The target is a stress-response A/B barrel domain-containing protein from an Actinomycetota bacterium; the chain shown may be one domain of it. The binder is a nanobody.

Target sequence: MLEHVVLFRLPPGQLAGLDGFISALKQFLGECGDIVESRVVGDLGLRAANDRAYHVMAVIRFEDAASFLDYVGSEAHQTFLRDVIRARNVALAGIQVPSKTLEC

Starting binder sequence: EVQLVESGGGLVQPGGSLRLSCTTSTSLSSFAAVGWYRQAPGKQRELVASIVGETELKYADSMKGRFTISRDNARNTVFLEMNNLTTEDTAVYYCNARLLLPDGRLINYWGQGTQVTVSS

Backbone model:
């Protein structure tokens, strides 16, 4: 099991569109066939506002890294990257991590 | 520029074996996945075997344990050992390497292909 964890930051002056972005992200994830489960949450806003803060987190679980790469290469993902992320200048930062940590 | 060069194809009788090799111009560890695809005449290109990351192996169900993928990082080479071949395995075999860019784009690199023909 693999988790893809992504943080998203909307450009300054576009925060009024945050709910619309979250809806588009959830709709996109619902169209993907490779995802075991996903969670999309907004930032709590506990830190003082600044132009480097992230606004949304997605945690997306895949069965394995091959499934994650199939998701990345899918038409739905490429369309979302082009039409939502790049078109709106959304910044993102992501990592891929194991879903479970084994104790030794 | 990334270049992939396949070798080891040829004509073999049913039940025979072949070993395909693919040498890359860059380090294998720079790719998110390396592997082999094949395309028979009139059919779409299909996965044969892939190494995802360093250790995750994927095989198409139709290979039924007859094929083994491996890699030699020191020589930038990926191998496909094919055993107990049948006429259904006749195809052009392509080496593939997948590069995951920091911005989320997935780039596929392909070799020119090597012909495998299984004929009695």
């Amino acid at each position: 099991m693999l988790e893809h964890v992504v943080l998203f930051r909307l450009p300054p002056g576009q925060l009024a569109g945050l709910d619309g972005f979250i809806s588009a992200l959830k709709q996109f994830l619902g169209e993907c066939g490779d995802i075991v489960e996903s969670r999309v949450v907004g930032d709590l806003g506990l830190r003082a506002a600044n132009d480097r803060a992230y606004h949304v987190m997605a945690v997306i679980r895949f069965e394995d890294a091959a499934s994650f790469l199939d998701y990345v290469g899918s038409e739905a993902h490429q369309t979302f990257l082009r039409d939502v992320i790049r078109a709106r200048n959304v910044a993102l930062a992501g990592i891929q991590v194991p879903s479970k940590t084994l104790e030794c | 520029e990334v270049q992939l060069v396949e070798s080891g194809g040829g004509l073999v009788q049913p039940g025979g074996s072949l070993r395909l090799s693919c040498t890359t111009s860059t380090s294998l560890s720079s790719f998110a996945a390396v592997g082999w695809y094949r395309q028979a005449p009139g059919k779409q290109r299909e996965l044969v075997a892939s190494i995802v990351g360093e250790t995750e192996l994927k095989y198409a169900d139709s290979m039924k344990g007859r094929f083994t993928i491996s890699r030699d990082n020191a020589r930038n080479t990926v191998f496909l050992e094919m055993n107990n071949l049948t006429t259904e395995d006749t195809a052009v075999y392509y080496c593939n390497a997948r590069l995951l860019l920091p911005d989320g784009r997935l780039i596929n690199y392909w070799g020119q292909g090597t012909q495998v023909t299984v004929s009695s």

Numbering is sequential along each chain, not an antibody scheme. Structures are predicted, and each verdict on binding is a computed judgement of the predicted interface; nothing here is measured.

The site is largely helical. One stretch, A65 to G73, offers small and greasy side chains (A65, A66, F68, L69, V72) with acidic D64 and D70 among them. A second, H77 to R86, adds L81 and the basic R82 and R86. Strand residues H4, L92 and Q96 complete the surface.

The starting nanobody meets it with three loops. In CDR1, A32 rests on the target's L69. In CDR2, V52 covers A65, A66 and L69, K58 lies on A66, and the side chain of E56 hydrogen-bonds to the backbone of A65 and A66, despite having the like charge of D64 nearby. In CDR3, R98 forms a salt bridge with D70, L100 meets F68, L106 contacts L69, V72 and G73, and R105 sits near the like-charged R86. This design is the first parent; a candidate replaces it only if predicted to bind better.

## Candidate 1: A33V and L100F

The variant with A33V in CDR1 and L100F in CDR3 shows much reduced predicted binding to the target. In the parent, A33 only grazes the target's L69, while L100 lies against F68. With both mutations, neither residue is placed reliably. Both replacements are larger, so crowding is a possible cause, but the pair cannot be separated. The parent stays.

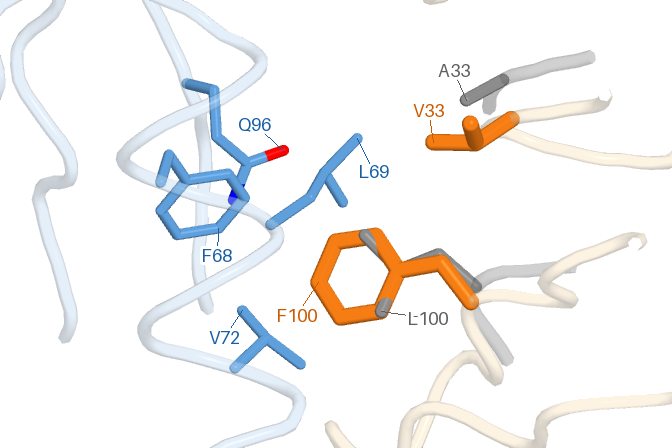
Close-up of binder mutations L100F and A33V near target residues F68, L69, V72 and Q96, with the old side chains gray, the new ones orange and the target blue. Only one of the repeated predictions is pictured each time, with dashes for its possible hydrogen bonds; the description keeps to bonds found in a majority of the models.

## Candidate 2: A32M, E56Y, K58Y and L100D

When A32M, E56Y, K58Y and L100D are introduced together, the complex with the target is predicted to be far weaker. Four contacts are altered at once: A32 on L69, E56 on the backbone of A65 and A66, K58 on A66, and L100 on F68. None of the new side chains has a dependable position. L100D probably hurts by setting a charge against an aromatic ring, though the other three may contribute. The parent stays.

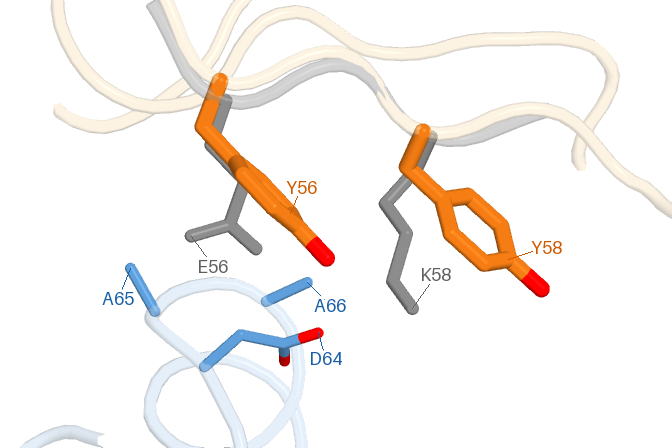
Close-up of binder mutations E56Y and K58Y, laid onto the earlier design's pose, near target residues D64, A65 and A66.

## Candidate 3: V52S and R105K

The variant with V52S in CDR2 and R105K in CDR3 is likely to bind the target about as well as the parent. V52 covers A65, A66 and L69; the smaller, polar S52 keeps only A65. R105 sits near the target's like-charged R86, whereas K105 makes no lasting contact. The lost packing has no visible cost here, and the contacts do not show why. The parent is kept, with V52 and R105.

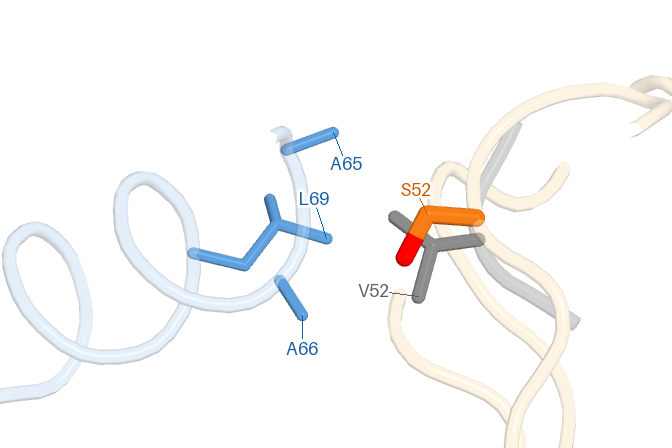
Close-up of binder mutation V52S near target residues A65, A66 and L69.

## Candidate 4: E56Y and L106I

What E56Y and L106I do together to predicted binding is weaken it severely. E56, in CDR2, hydrogen-bonds through its side chain to the backbone of A65 and A66; L106, in CDR3, fills space beside L69, V72 and G73. Neither replacement is modelled with confidence. Tyrosine is bulkier than glutamate and lacks its carboxylate, which may disturb the fit, but L106I could share the blame. The parent stays.

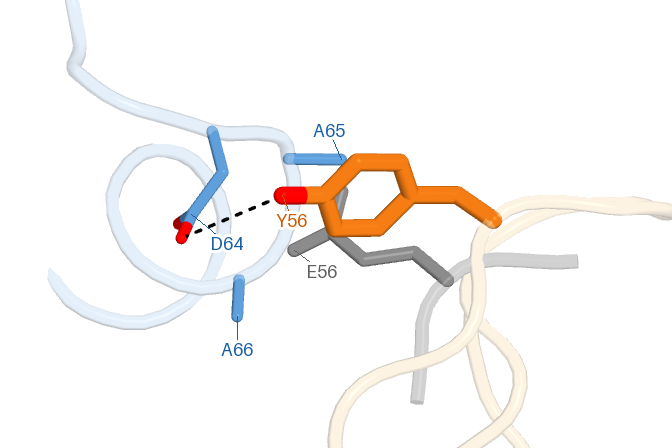
Close-up of binder mutation E56Y near target residues D64, A65 and A66.

## Candidate 5: K58N, D103V, G104V and R105M

The variant with K58N in CDR2 and D103V, G104V and R105M in CDR3 shows essentially unchanged predicted binding to the target. N58 loses most of K58's contact with A66. In exchange, V104 gains V72 and H77, M105 reaches L81 and R86, and the unmutated L100 adds V72. V103, like D103, makes only slight contact. New apolar contacts may offset the loss in CDR2. With no predicted gain, the parent stays.

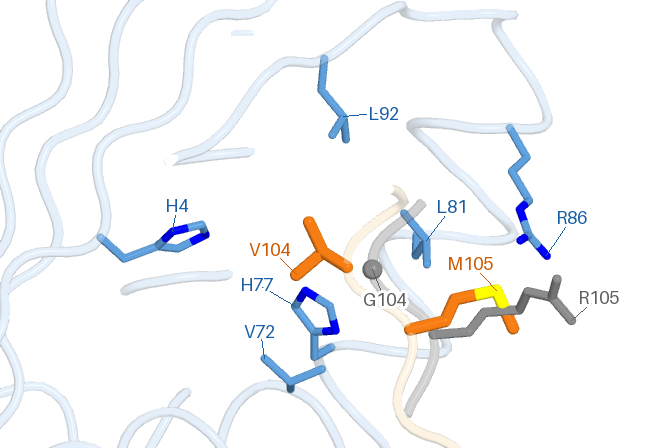
Close-up of binder mutations G104V and R105M near target residues H4, V72, H77, L81, R86 and L92.

## Candidate 6: A33V and R98W

When A33V and R98W are introduced, the complex with the target is predicted to be far weaker. R98, in CDR3, forms a salt bridge with the target's D70, and A33, in CDR1, lightly touches L69. Neither new side chain is confidently placed. Tryptophan carries no charge to pair with D70 and is much bulkier, a plausible reason for the drop, although A33V is present too. The parent stays.

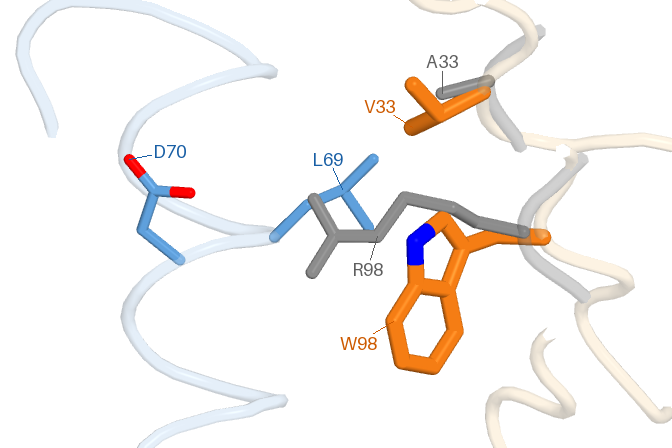
Close-up of binder mutations R98W and A33V, laid onto the earlier design's pose, near target residues L69 and D70.

## Candidate 7: L99R and G104D

The variant with L99R and G104D, both in CDR3, is likely to bind the target more avidly than the parent. Residue 99 makes no steady contact with the target before or after. G104 has only faint contacts with V72, H77, Q78 and L81, while D104 settles against L81. Giving a bare glycine position a side chain may help, but L99R cannot be excluded as a contributor. Both mutations carry forward in the new parent.

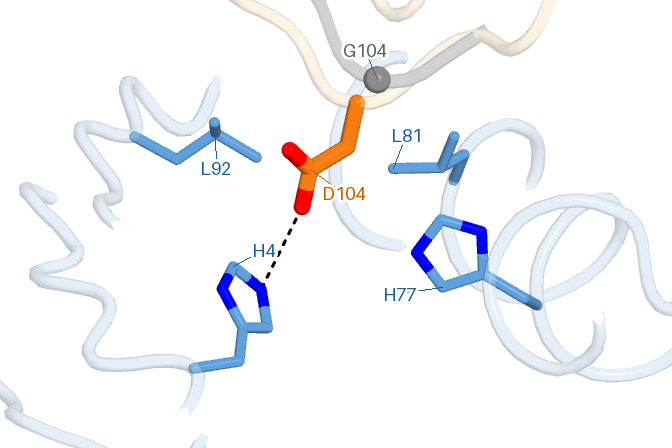
Close-up of binder mutation G104D near target residues H4, H77, L81 and L92.

## Candidate 8: D103M, D104I, R105M and L106N

What D103M, D104I, R105M and L106N do together to predicted binding is weaken it drastically. In the parent, D103 skims L81 and L92, D104 lies on L81, R105 is near R86, and L106 covers L69 and V72. All four replacements lose a reliable placement. L106N puts a polar amide where a greasy side chain had been, a likely liability, but four neighboring changes cannot be untangled. The parent keeps its CDR3.

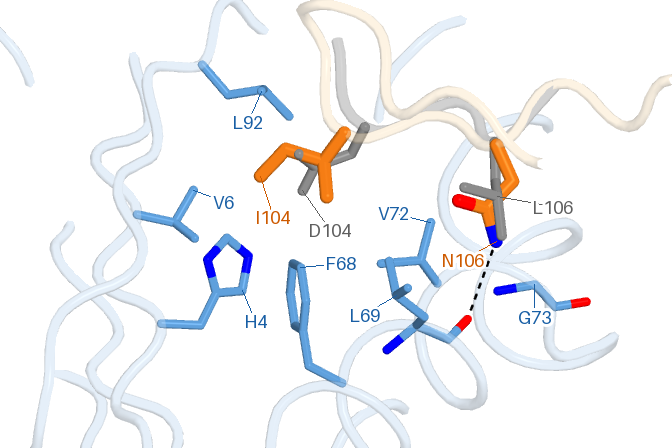
Close-up of binder mutations D104I and L106N near target residues H4, V6, F68, L69, V72, G73 and L92.

## Candidate 9: E56S and D103L

The variant with E56S in CDR2 and D103L in CDR3 shows reduced predicted binding to the target. S56 loses E56's contacts with D64 and A65 and its hydrogen bonds to the backbone of A65 and A66. L103 does gain L92, and D104 moves from L81 to H77, but V52 loses L69 and L106 loses V72. Serine is probably too short to replace glutamate's reach. The parent stays.

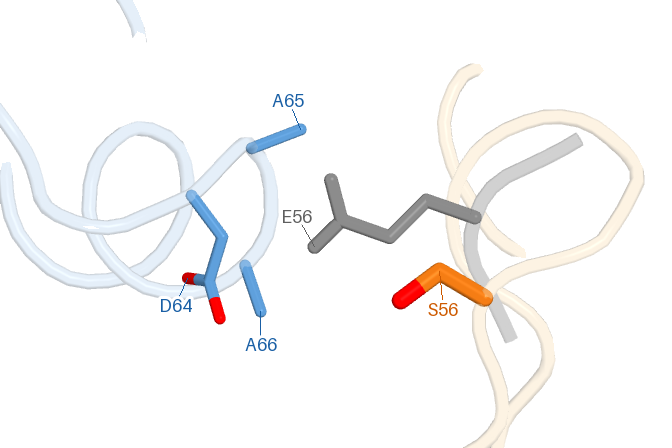
Close-up of binder mutation E56S near target residues D64, A65 and A66.

## Candidate 10: K58R and R105Y

When K58R in CDR2 and R105Y in CDR3 are introduced, the complex with the target is predicted to be tighter. In the current parent, K58 is paired with D70, and R58 keeps that salt bridge. Y105 touches L81 and R86 lightly where R105 had set like charge near R86. Relieving that repulsion may help, although the gain comes despite V52 losing L69 and D104 losing L81. Both mutations carry forward, with their shares unresolved.

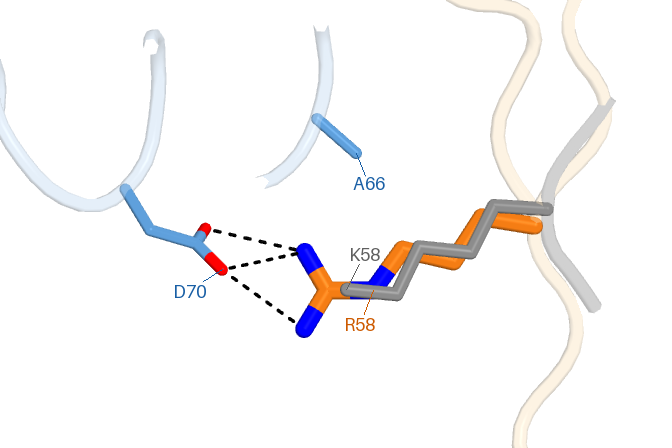
Close-up of binder mutation K58R near target residues A66 and D70.

## Candidate 11: E56F and L106G

The variant with E56F in CDR2 and L106G in CDR3 is likely to bind the target far less avidly than the parent. E56 holds the backbone of A65 and A66, and L106 rests on V72. Neither replacement is confidently placed. The phenylalanine side chain cannot make hydrogen bonds like glutamate's, and this probably matters, but the loss of leucine's side chain at 106 is a rival explanation. The parent stays.

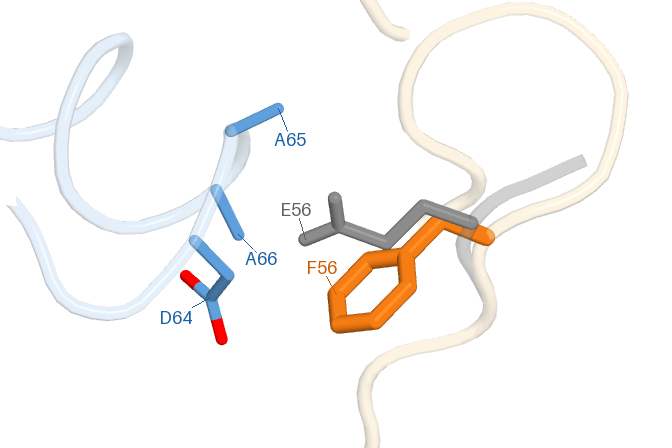
Close-up of binder mutation E56F near target residues D64, A65 and A66.

## Candidate 12: R58K and D104T

What R58K and D104T do together to predicted binding is weaken it greatly. K58 keeps the salt bridge with D70, and the binder's R98 gains one with the same residue. D104 gives up a hydrogen bond with the target's H4, while T104 lies against V72 and H77 instead. On paper the exchange looks nearly even, so these contacts do not explain so large a drop. The parent keeps R58 and D104.

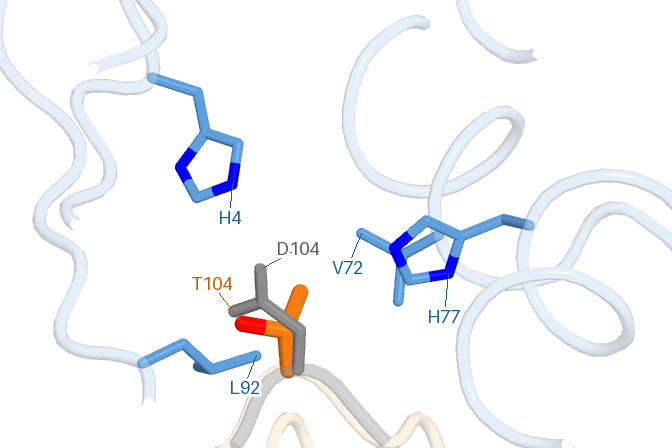
Close-up of binder mutation D104T near target residues H4, V72, H77 and L92.

## Candidate 13: E56S, R58Y, L100V and D103N

The variant with E56S and R58Y in CDR2 and L100V and D103N in CDR3 shows much reduced predicted binding to the target. At stake are E56's hydrogen bonds to the backbone of A65 and A66, R58's salt bridge with D70, L100's packing on F68 and V72, and D103's slight contact with L81 and L92. No replacement is dependably placed. Tyrosine cannot restore the charge pairing with D70, one likely cost among several. The parent stays.

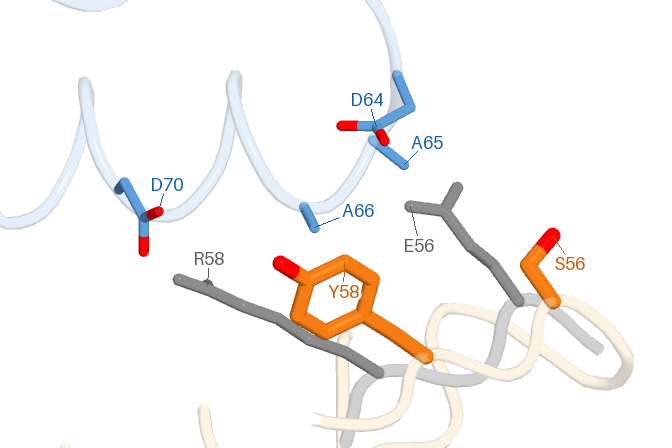
Close-up of binder mutations E56S and R58Y near target residues D64, A65, A66 and D70.

## Candidate 14: A32I, A33V, D103F and Y105D

When A32I and A33V in CDR1 and D103F and Y105D in CDR3 are introduced, the complex with the target is predicted to be far weaker. The parent's A32 sits on L69, with A33 just touching it; D103 brushes L81 and L92, and Y105 brushes L81 and R86. None of the new side chains is reliably positioned. Added bulk in CDR1 may be poorly tolerated, but the CDR3 changes could be equally responsible. The parent stays.

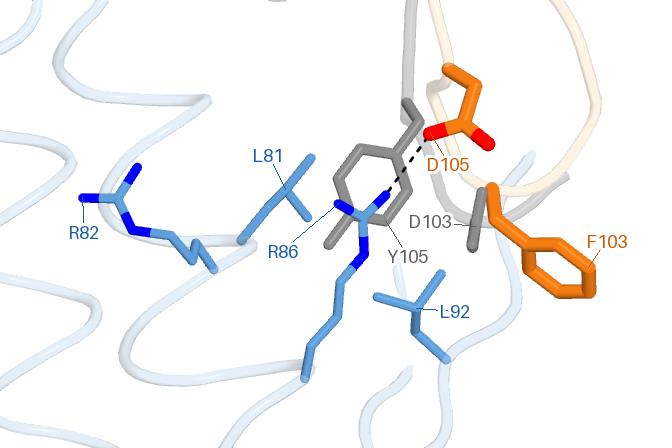
Close-up of binder mutations Y105D and D103F near target residues L81, R82, R86 and L92.

## Candidate 15: F31L, R98Q, D104L and N108K

The variant with F31L in CDR1 and R98Q, D104L and N108K in CDR3 is likely to bind the target more avidly than the parent. L104 exchanges D104's hydrogen bond with H4 for packing on H4 and L92, and V52 regains L69. Q98 retains a faint touch on L69 but not R98's on D70; residues 31 and 108 make no steady contact. Leucine's apolar surface probably suits L92, though the gain belongs to the set. All four mutations carry forward.

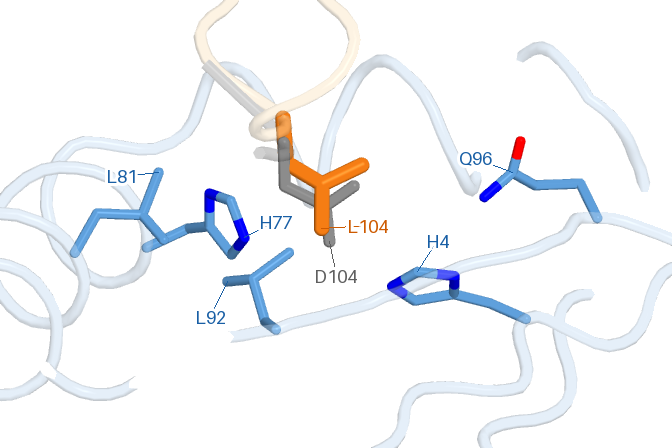
Close-up of binder mutation D104L near target residues H4, H77, L81, L92 and Q96.

## Candidate 16: R58K, Q98R, L104D and I107K

What R58K in CDR2 and Q98R, L104D and I107K in CDR3 do together to predicted binding is weaken it sharply. Charge contacts are plentiful: K58 pairs with D64 instead of D70, R98 pairs with D70, and D104 hydrogen-bonds with H4. But L104's packing on H4 and L92 disappears, as does Y105's on L81. Lost apolar contact may outweigh the added polar ones; K107 makes no steady contact. The parent stays.

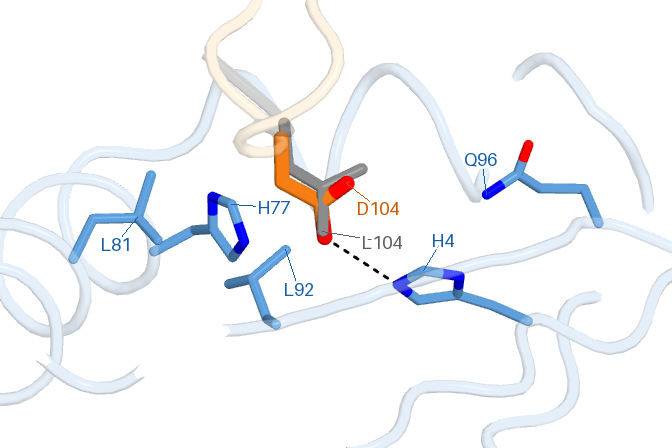
Close-up of binder mutation L104D near target residues H4, H77, L81, L92 and Q96.

## Candidate 17: A32R, L104S, Y105F and L106D

The variant with A32R in CDR1 and L104S, Y105F and L106D in CDR3 shows much reduced predicted binding to the target. The parent packs A32 on L69, L104 on H4 and L92, Y105 on L81, and L106 on G73. None of the replacements has a trustworthy placement. Three of them put polar or charged groups where apolar side chains had been, which probably undermines the interface. The parent stays.

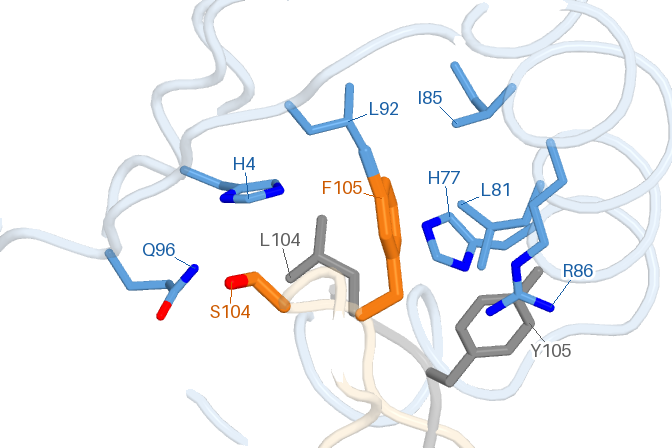
Close-up of binder mutations Y105F and L104S near target residues H4, H77, L81, I85, R86, L92 and Q96.

## The best design and what the target wants

The best design is the parent that emerged from candidate 15. It carries F31L, K58R, R98Q, L99R, G104L, R105Y and N108K relative to the start, and is predicted to bind far better, through an interface modelled with moderate confidence.

Final binder sequence: EVQLVESGGGLVQPGGSLRLSCTTSTSLSSLAAVGWYRQAPGKQRELVASIVGETELRYADSMKGRFTISRDNARNTVFLEMNNLTTEDTAVYYCNAQRLLPDLYLIKYWGQGTQVTVSS

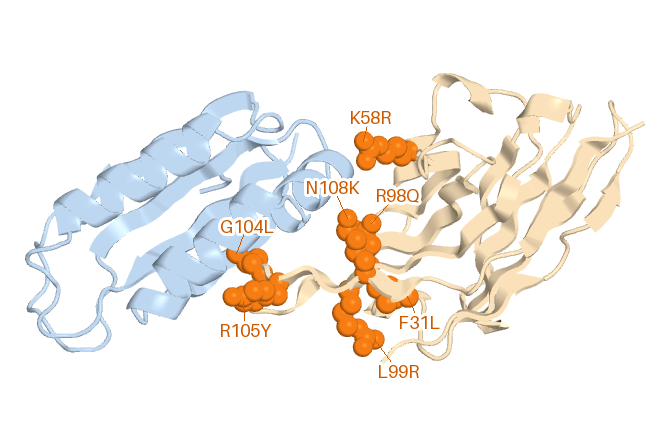
The whole final complex, with the target pale blue, the binder pale orange, and the side chains that differ from the start shown as orange spheres.

The predictions favor a binder that matches the greasy helix and respects its acidic edge. In CDR1, keep A32 and A33 small: every set that enlarges either one fares far worse, though never in isolation. In CDR2, keep E56, whose side chain holds the backbone of A65 and A66; serine, tyrosine and phenylalanine all appear in losing sets. At 58, favor arginine, which reaches D70 and A66. Lysine can also form salt bridges, yet both sets returning to it lose. V52 is more forgiving, since serine appears in a set that breaks even.

In CDR3, keep leucine at 100, against F68 and V72, and at 106, beside G73; every set replacing either fares far worse. Position 104 favors leucine against H4 and L92. Aspartate there accompanies a gain over glycine, but a loss when it replaces leucine. At 105, tyrosine on L81 looks better than a positive charge near R86. A salt bridge from residue 98 to D70 seems dispensable once R58 supplies one. Avoid trading apolar contacts for polar ones, and treat these lessons as tentative, because every candidate combines mutations.